# Reading the interface between a minibinder and a CENP-V/GFA domain

The target is a CENP-V/GFA domain-containing protein from Alphaproteobacteria, possibly a single domain of the full protein. Its binding site combines an exposed strand edge, neighbouring hydrophobic side chains and an acidic loop.

Target sequence: MERQGGCACGAVRYVVTGGPLRVGLCHCLTCRKRHGAPFNAFAAFRSDKVRVGGETQAWTGAEHGLIHGCAVCGAPLFWTAEGEGDGEIEIHLGGLDAIGQFTPQYEVWVKRREPWLPPLNVPQYVENRPAGMAT

The starting design, a 94-residue minibinder: GKKLSAAEVLKKISKLKVKKLTVKLDGKSFTITRKQLKREIRKMLNAGKIKFTLETDDYRVTLSLNRKLGMISVKATRKSTGKSAAVSVFLVLN

The two are predicted to dock like this:
Amino acid sequence: MERQGGCACGAVRYVVTGGPLRVGLCHCLTCRKRHGAPFNAFAAFRSDKVRVGGETQAWTGAEHGLIHGCAVCGAPLFWTAEGEGDGEIEIHLGGLDAIGQFTPQYEVWVKRREPWLPPLNVPQYVENRPAGMAT
Amino acid sequence: GKKLSAAEVLKKISKLKVKKLTVKLDGKSFTITRKQLKREIRKMLNAGKIKFTLETDDYRVTLSLNRKLGMISVKATRKSTGKSAAVSVFLVLN
Repeated sequence: MERQGGCACGAVRYVVTGGPLRVGLCHCLTCRKRHGAPFNAFAAFRSDKVRVGGETQAWTGAEHGLIHGCAVCGAPLFWTAEGEGDGEIEIHLGGLDAIGQFTPQYEVWVKRREPWLPPLNVPQYVENRPAGMAT
Repeated sequence: GKKLSAAEVLKKISKLKVKKLTVKLDGKSFTITRKQLKREIRKMLNAGKIKFTLETDDYRVTLSLNRKLGMISVKATRKSTGKSAAVSVFLVLN
């Protein structure tokens, strides 16, 4: 099954194939400030399941990775490791064309959740998930 | 999954719609043209490398390749501050 997405202006487009490795909700300060919403909802995929076209401006202040925004409209789109990393890409759910495709399975950095935002009924982690687990 | 071959990477660089990549950091711009990019990526591939770095007194500029995503990134880091900026192009859907 293929799902499409991209930025607001159409300059960056992507197609994801199949299911994600994981779906999470992150409240960390970086996610809040970089995305302009007080959290980021993401689905992680193996890199070879995602086809991307266009140009991004990548912010490199994220620990061990790149946060990509469209080079034209600035829409934040996905996270990648520098180089090939562990072969993953994290797609921000807000860029998918269709709603309701993926539901977060956990929340991380919940100590920074806005007080008006109720937690989802899923595992809650104060900061990152434990060592040996992906974010 | 299957990553792009060296030949596929070089062919797709030639087909990029953008003619140059520009990274801006602290008011300084670092530009690589599509032709220069292809030349440098070819050199990296011939050497079996996915990363190439140039340094000046205060800046480090890294060109990197991810063949599974078809991503090429240019990252500039200012050594005195540790701040970085990057731009990437994606070859597969272009």

All structures and effects on binding described here come from computer prediction, not from laboratory measurement.

In the starting complex, the binder's sixth strand pairs with the target's backbone at G54, T56 and A58, while its fourth and fifth strands reach the target loop from E82 to E84. Each trial makes one or more replacements in the template, the best design so far, and is compared with it.

## S88A

What happens if S88, in the binder's sixth strand, becomes alanine? Predicted affinity is about the same, and the starting design remains the template. Either residue forms a backbone hydrogen bond with target T56, an interaction that needs no side-chain hydroxyl.

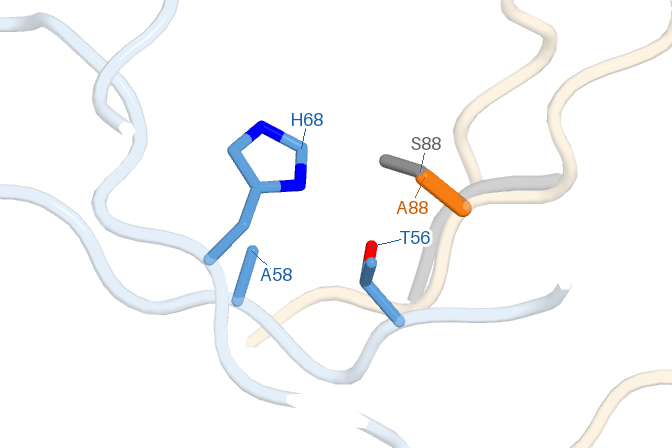
S88A is shown with the old side chain in gray, the new one in orange, and target T56, A58 and H68 in blue. The close-ups each come from a single predicted structure, whose polar contacts are dashed; a bond that most other predictions lack is treated as absent in the text.

## A86S

And the opposite exchange, two places earlier on that strand? Predicted affinity falls sharply. Binder A86 rests against target A58 and pairs with its backbone, whereas the serine variant cannot be placed reliably on the target. A hydroxyl may be hard to accommodate in this close approach.

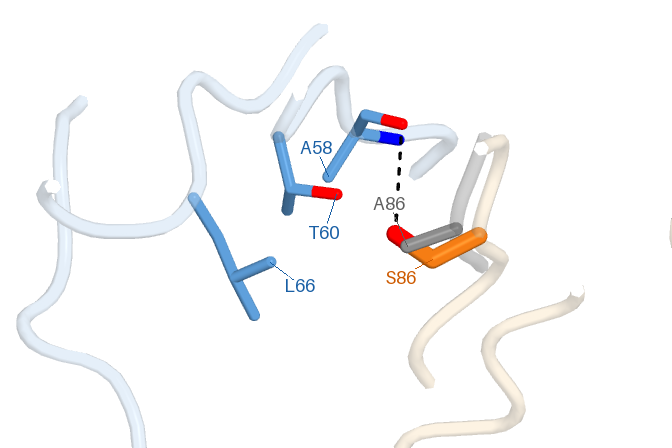
Binder replacement A86S appears beside target A58, T60 and L66.

## L69A

How does the design respond when L69, in a binder loop, is shortened to alanine? There is a large decrease in predicted affinity. The leucine lies against target S47, T80 and I89, and without it the modelled complex becomes uncertain. A methyl group probably cannot reach across that patch.

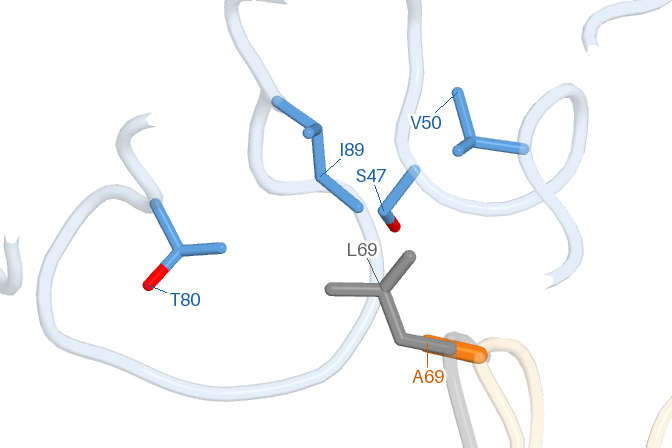
L69A is drawn with target S47, V50, T80 and I89.

## E55N and F90R

What if the binder's own E55, on its third strand, becomes asparagine while F90, on its sixth, becomes arginine? Predicted affinity falls steeply, and no dependable arrangement emerges. Binder E55 has no consistent target contact, but F90 nestles among target V52, G53, T56, H68 and F78 and bonds to the backbone of G54. Putting a charge into this partly hydrophobic pocket is a plausible cause, although the trial cannot separate the two replacements.

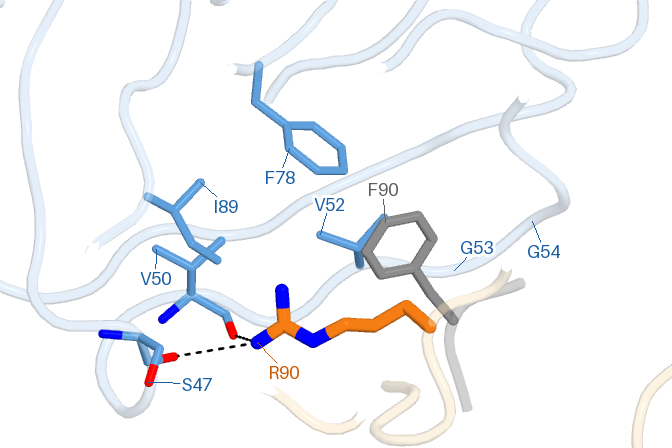
F90R is shown amid target residues including V52, G53, G54 and F78.

## F90T

What does threonine do at binder position 90, with nothing else changed? Predicted affinity decreases greatly, and the binder's placement is unresolved. Threonine is uncharged, which suggests that losing the broad phenyl ring against target V52 and F78 is costly in itself.

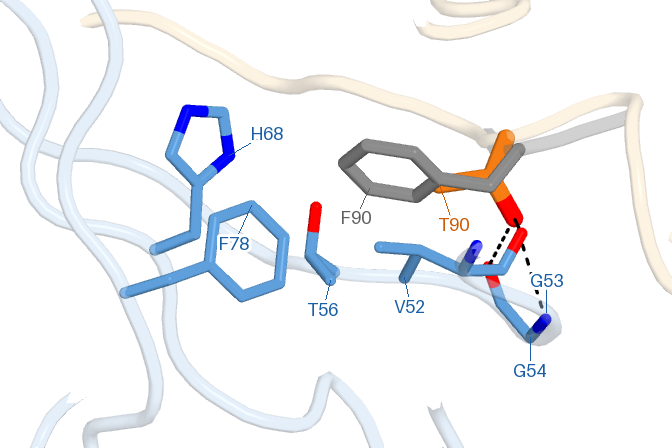
Target V52, G53, G54, T56, H68 and F78 surround binder replacement F90T.

## K2M

What follows from replacing K2, near the binder's amino terminus, with methionine? Predicted affinity hardly moves, and the template is retained. The lysine only grazes target D48, and methionine finds no lasting partner, so there seems little to lose or gain.

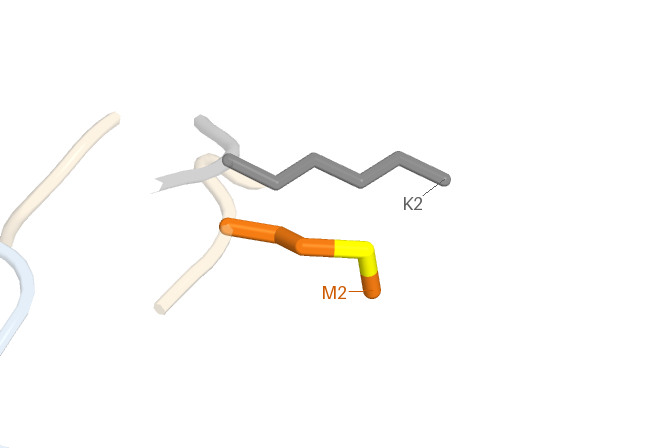
Binder replacement K2M is shown with no target residue near enough to draw.

## L69Y

How does a larger, aromatic residue fare at binder position 69? With tyrosine, predicted affinity falls. The complex is too uncertain to say what succeeds leucine's contacts with target S47, T80 and I89. The rigid ring and its hydroxyl may be a poor match for a surface that accepts a branched hydrocarbon.

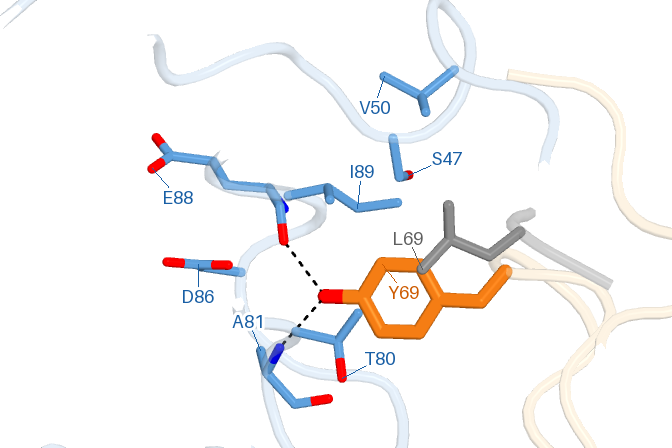
L69Y appears with target residues including S47, V50, T80 and I89.

## L93S

What is the effect of serine in place of L93, in the binder's tail? Predicted affinity decreases, with no trustworthy placement for the variant. Leucine covers target R13, Y14, R51 and V52 while pairing with the backbone of V52. Serine could in principle keep that hydrogen bond, so the likelier loss is the nonpolar surface that holds the tail down.

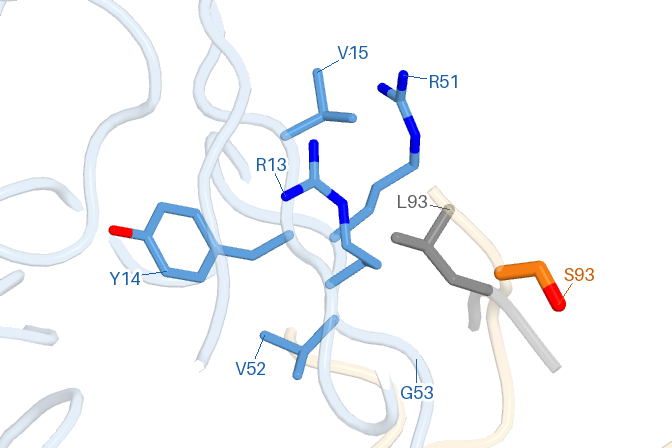
L93S is drawn alongside target R13, Y14, V15, R51, V52 and G53.

## V87R

Suppose V87, on the binder's sixth strand, becomes arginine: what changes? Predicted affinity rises, and V87R enters the template. Valine simply touches target E55. Arginine keeps that contact, adds a salt bridge to it, and reaches target Q57 to lie against it and form a hydrogen bond. A long, positive side chain appears to suit this acidic and polar spot, even though binder F90 loses touch with target H68.

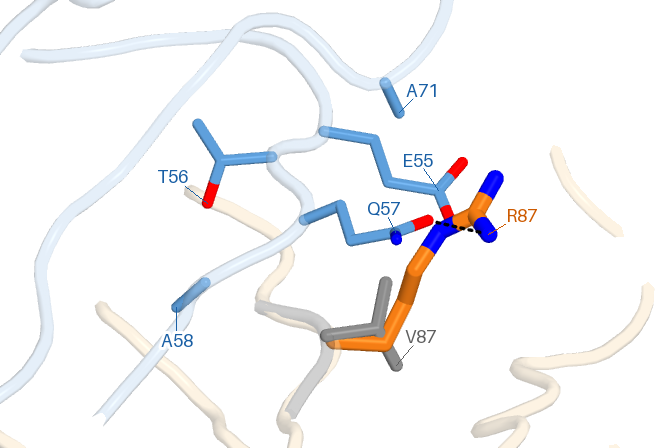
V87R is shown with target E55, T56, Q57, A58 and A71.

## F90L

How does leucine compare with phenylalanine at binder position 90? Predicted affinity falls a long way, leaving the binding geometry in doubt. In the template, the ring meets target V52, G53, T56 and F78. Since leucine is also hydrophobic, the pocket probably favors the ring's size and flatness as well as its nonpolar character.

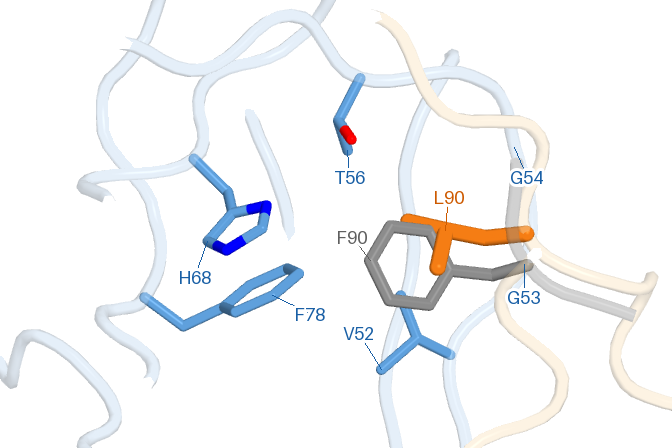
F90L sits among target V52, G53, G54, T56, H68 and F78.

## L69V

And valine for leucine at binder position 69? Predicted affinity decreases sharply. Valine still touches target I89 but no longer reaches S47 or T80, while binder F90 regains target H68. Taken with alanine and tyrosine, this suggests that position 69 depends on leucine's particular length and shape.

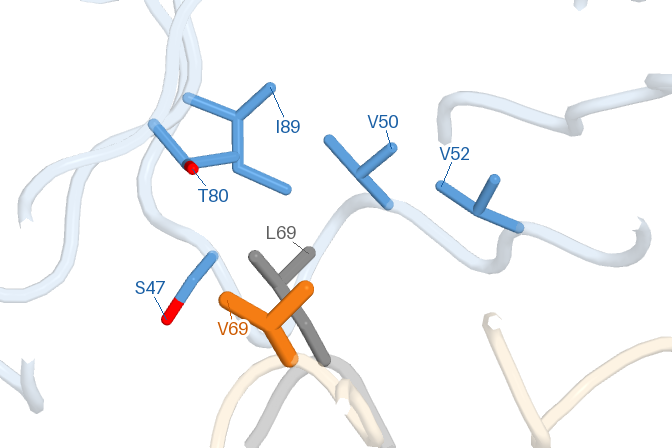
L69V is pictured near target S47, V50, V52, T80 and I89.

## I50R and S88A

What comes of combining I50R, in a binder loop, with S88A? Predicted affinity increases greatly, and both replacements join the template. Where isoleucine only brushes target E84, arginine forms a salt bridge with it, and A88 keeps the backbone bond to target T56.

Other contacts shift too. Binder V18 meets target E55, binder S64 meets target E82, and the backbone of binder K24 bonds to target Q57. Binder L69 leaves target T80, and binder R87 gives up its bond to target Q57 and its close packing with target E55, though that salt bridge remains. Because S88A alone is neutral in the starting design, the new charge pair is an attractive explanation, but I50R is never tested alone and the gain belongs to the two together.

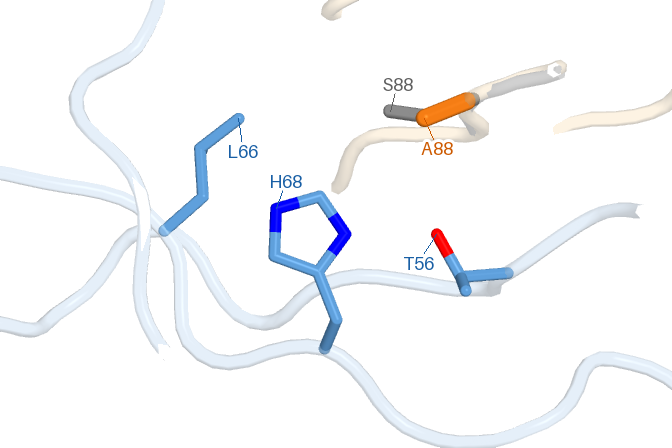
S88A is shown next to target T56, L66 and H68.

## A85E and R87T

What happens when the binder's sixth strand takes glutamate at 85 and threonine at 87? A large fall in predicted affinity follows. Position 85 only skims the target either way. T87 hydrogen-bonds to target E55 and the backbone of T56, but arginine's salt bridge to E55 and contact with target A71 disappear, as do the recently gained contacts of binder V18, K24 and S64. Both replacements make the strand more negative near an acidic target residue, so either could contribute.

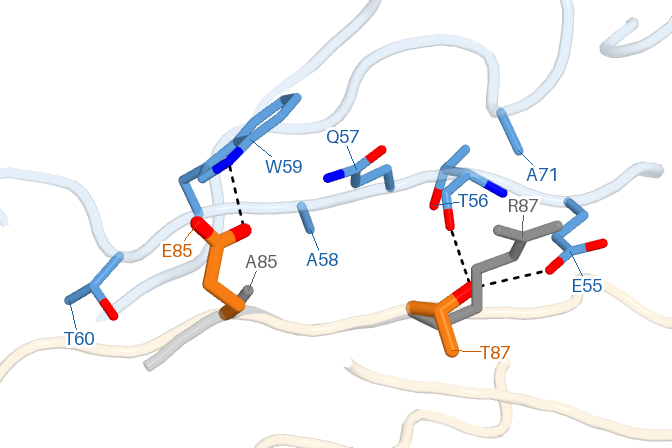
R87T and A85E are drawn with the target stretch from E55 to T60 and with target A71.

## S64T and A86P

How about threonine at 64, on the binder's fourth strand, together with proline at 86? Predicted affinity decreases steeply, and the complex cannot be modelled with confidence. In the template, S64 touches target E82 and A86 pairs with the backbone of target A58. Proline lacks an amide hydrogen and tends to distort strands, so disrupted pairing is a reasonable inference, although S64T may share responsibility.

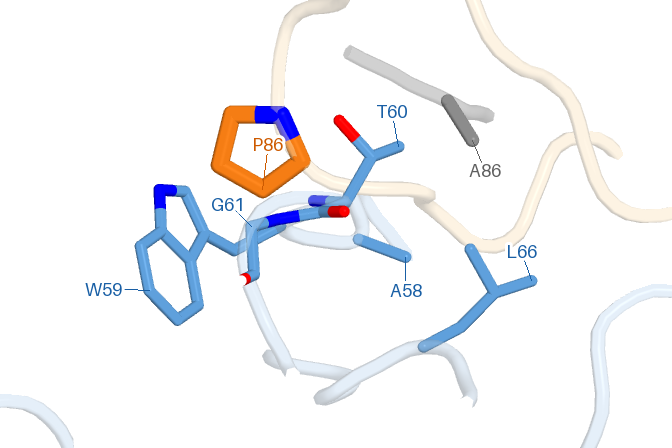
A86P, with the variant laid onto the earlier design's pose, is shown with target A58, W59, T60, G61 and L66.

## V18I

What difference does isoleucine make in place of V18, in a binder loop? Predicted affinity holds roughly steady, so the template keeps valine. Both residues lean on target E55, and the extra carbon brings no new partner.

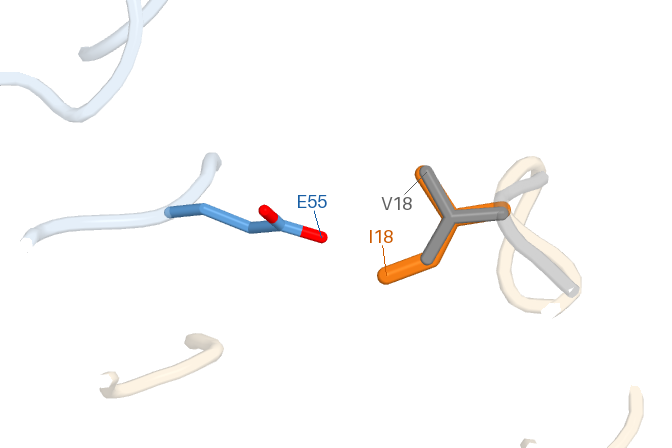
V18I appears beside target E55.

## S73T

What if S73, on the binder's fifth strand, becomes threonine? Predicted affinity is essentially unchanged, and serine stays. Its hydrogen bond to the backbone of target E82 gives way to glancing contacts with target L66 and E82. Binder S64 also loses E82, while the backbone of binder A86 gains a bond to target Q57. These small shifts may offset one another.

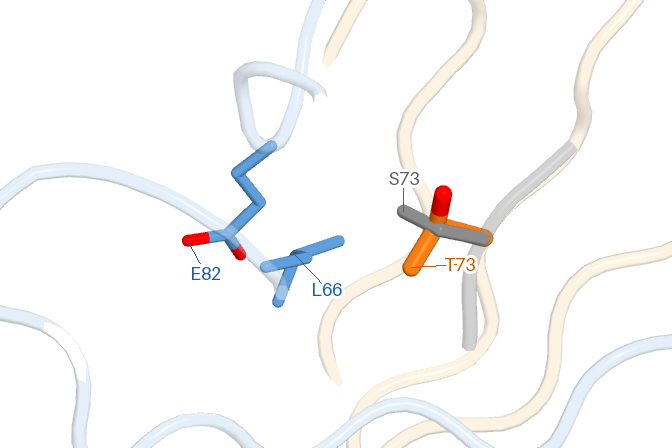
S73T is shown with target L66 and E82.

## V92Q

How does the binder's tail respond to glutamine in place of V92? Predicted affinity increases, and V92Q is carried into the template. Glutamine preserves the contact with target R51 and adds a backbone hydrogen bond with target V52. Elsewhere, binder G1 pairs with the backbone of target S47 and V50, binder S84 trades packing for a hydrogen bond at target T60, and binder K68 is no longer close to the similarly charged target R46. The benefit may come from how the chain ends settle, since the glutamine side chain makes no new bond to the target.

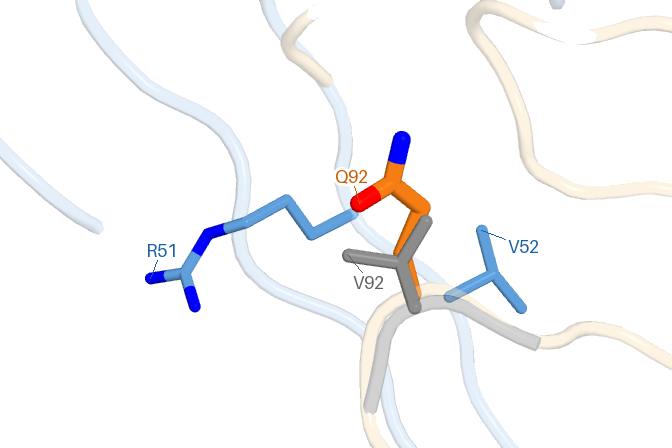
V92Q is drawn next to target R51 and V52.

## S64K and K75N

What results when the binder gains a lysine at 64 and exchanges K75, on the neighbouring fifth strand, for asparagine? Predicted affinity falls, and the template stands. K64 forms a salt bridge with target E82, but K75 already supplies one in the template while also lying along target T60 and E82. N75 makes only faint contact with target T60 and L66, and binder K24, N66 and K68 each lose a contact, although L69 and A86 regain some packing. Relocating the charge apparently does not replace everything K75 provides, but the two effects are not separated.

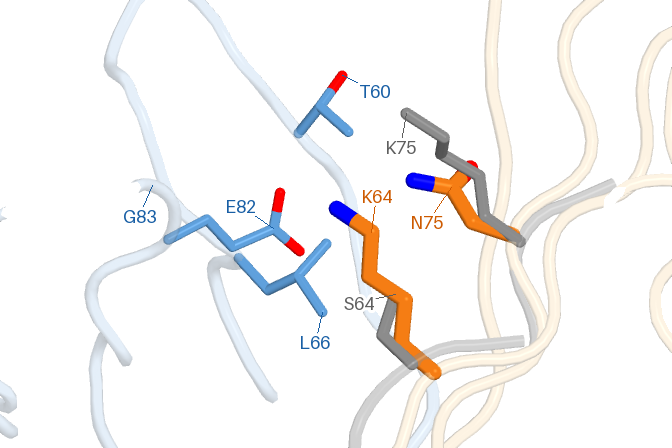
K75N and S64K are shown with target T60, L66, E82 and G83.

## The resulting design

The best design carries I50R, V87R, S88A and V92Q. Its predicted affinity is far higher than that of the start, and its interface is modelled with confidence.

Final sequence: GKKLSAAEVLKKISKLKVKKLTVKLDGKSFTITRKQLKREIRKMLNAGKRKFTLETDDYRVTLSLNRKLGMISVKATRKSTGKSAARAVFLQLN

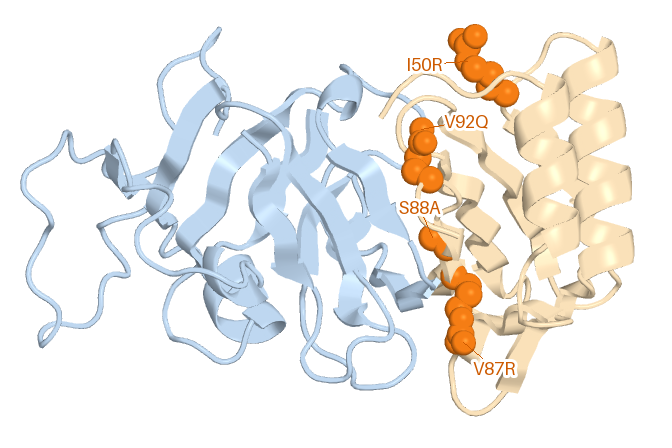
The whole final complex is shown with the target in pale blue, the binder in pale orange, and side chains that differ from the start as orange spheres.

## What this target wants from a binder

The predictions favor a binder strand that pairs with the target's exposed edge: binder positions 86, 88 and 90 bond to target A58, T56 and G54, and positions 92 and 93 continue onto target V52. Alanine is preferred at 86, serine or alanine serves at 88, and glutamine is favored over valine at 92.

Around that strand, they favor well-fitted hydrophobic side chains: phenylalanine at binder 90 against target V52 and F78, leucine at 69 against target S47 and I89, and leucine at 93 beside target Y14 and R51. They also favor long, positive side chains facing the target's glutamates, with binder R87 at E55, K75 at E82 and R50, which arrives together with A88, at E84.

The changes to avoid, as modelled, are removing the ring at binder 90, shrinking or enlarging the leucine at 69, and placing serine at 86 or 93. Paired replacements also caution against proline in the pairing strand and against giving up the positive residues at 75 and 87. Binder positions 2, 18 and 73 tolerate the replacements tried, with no clear predicted gain.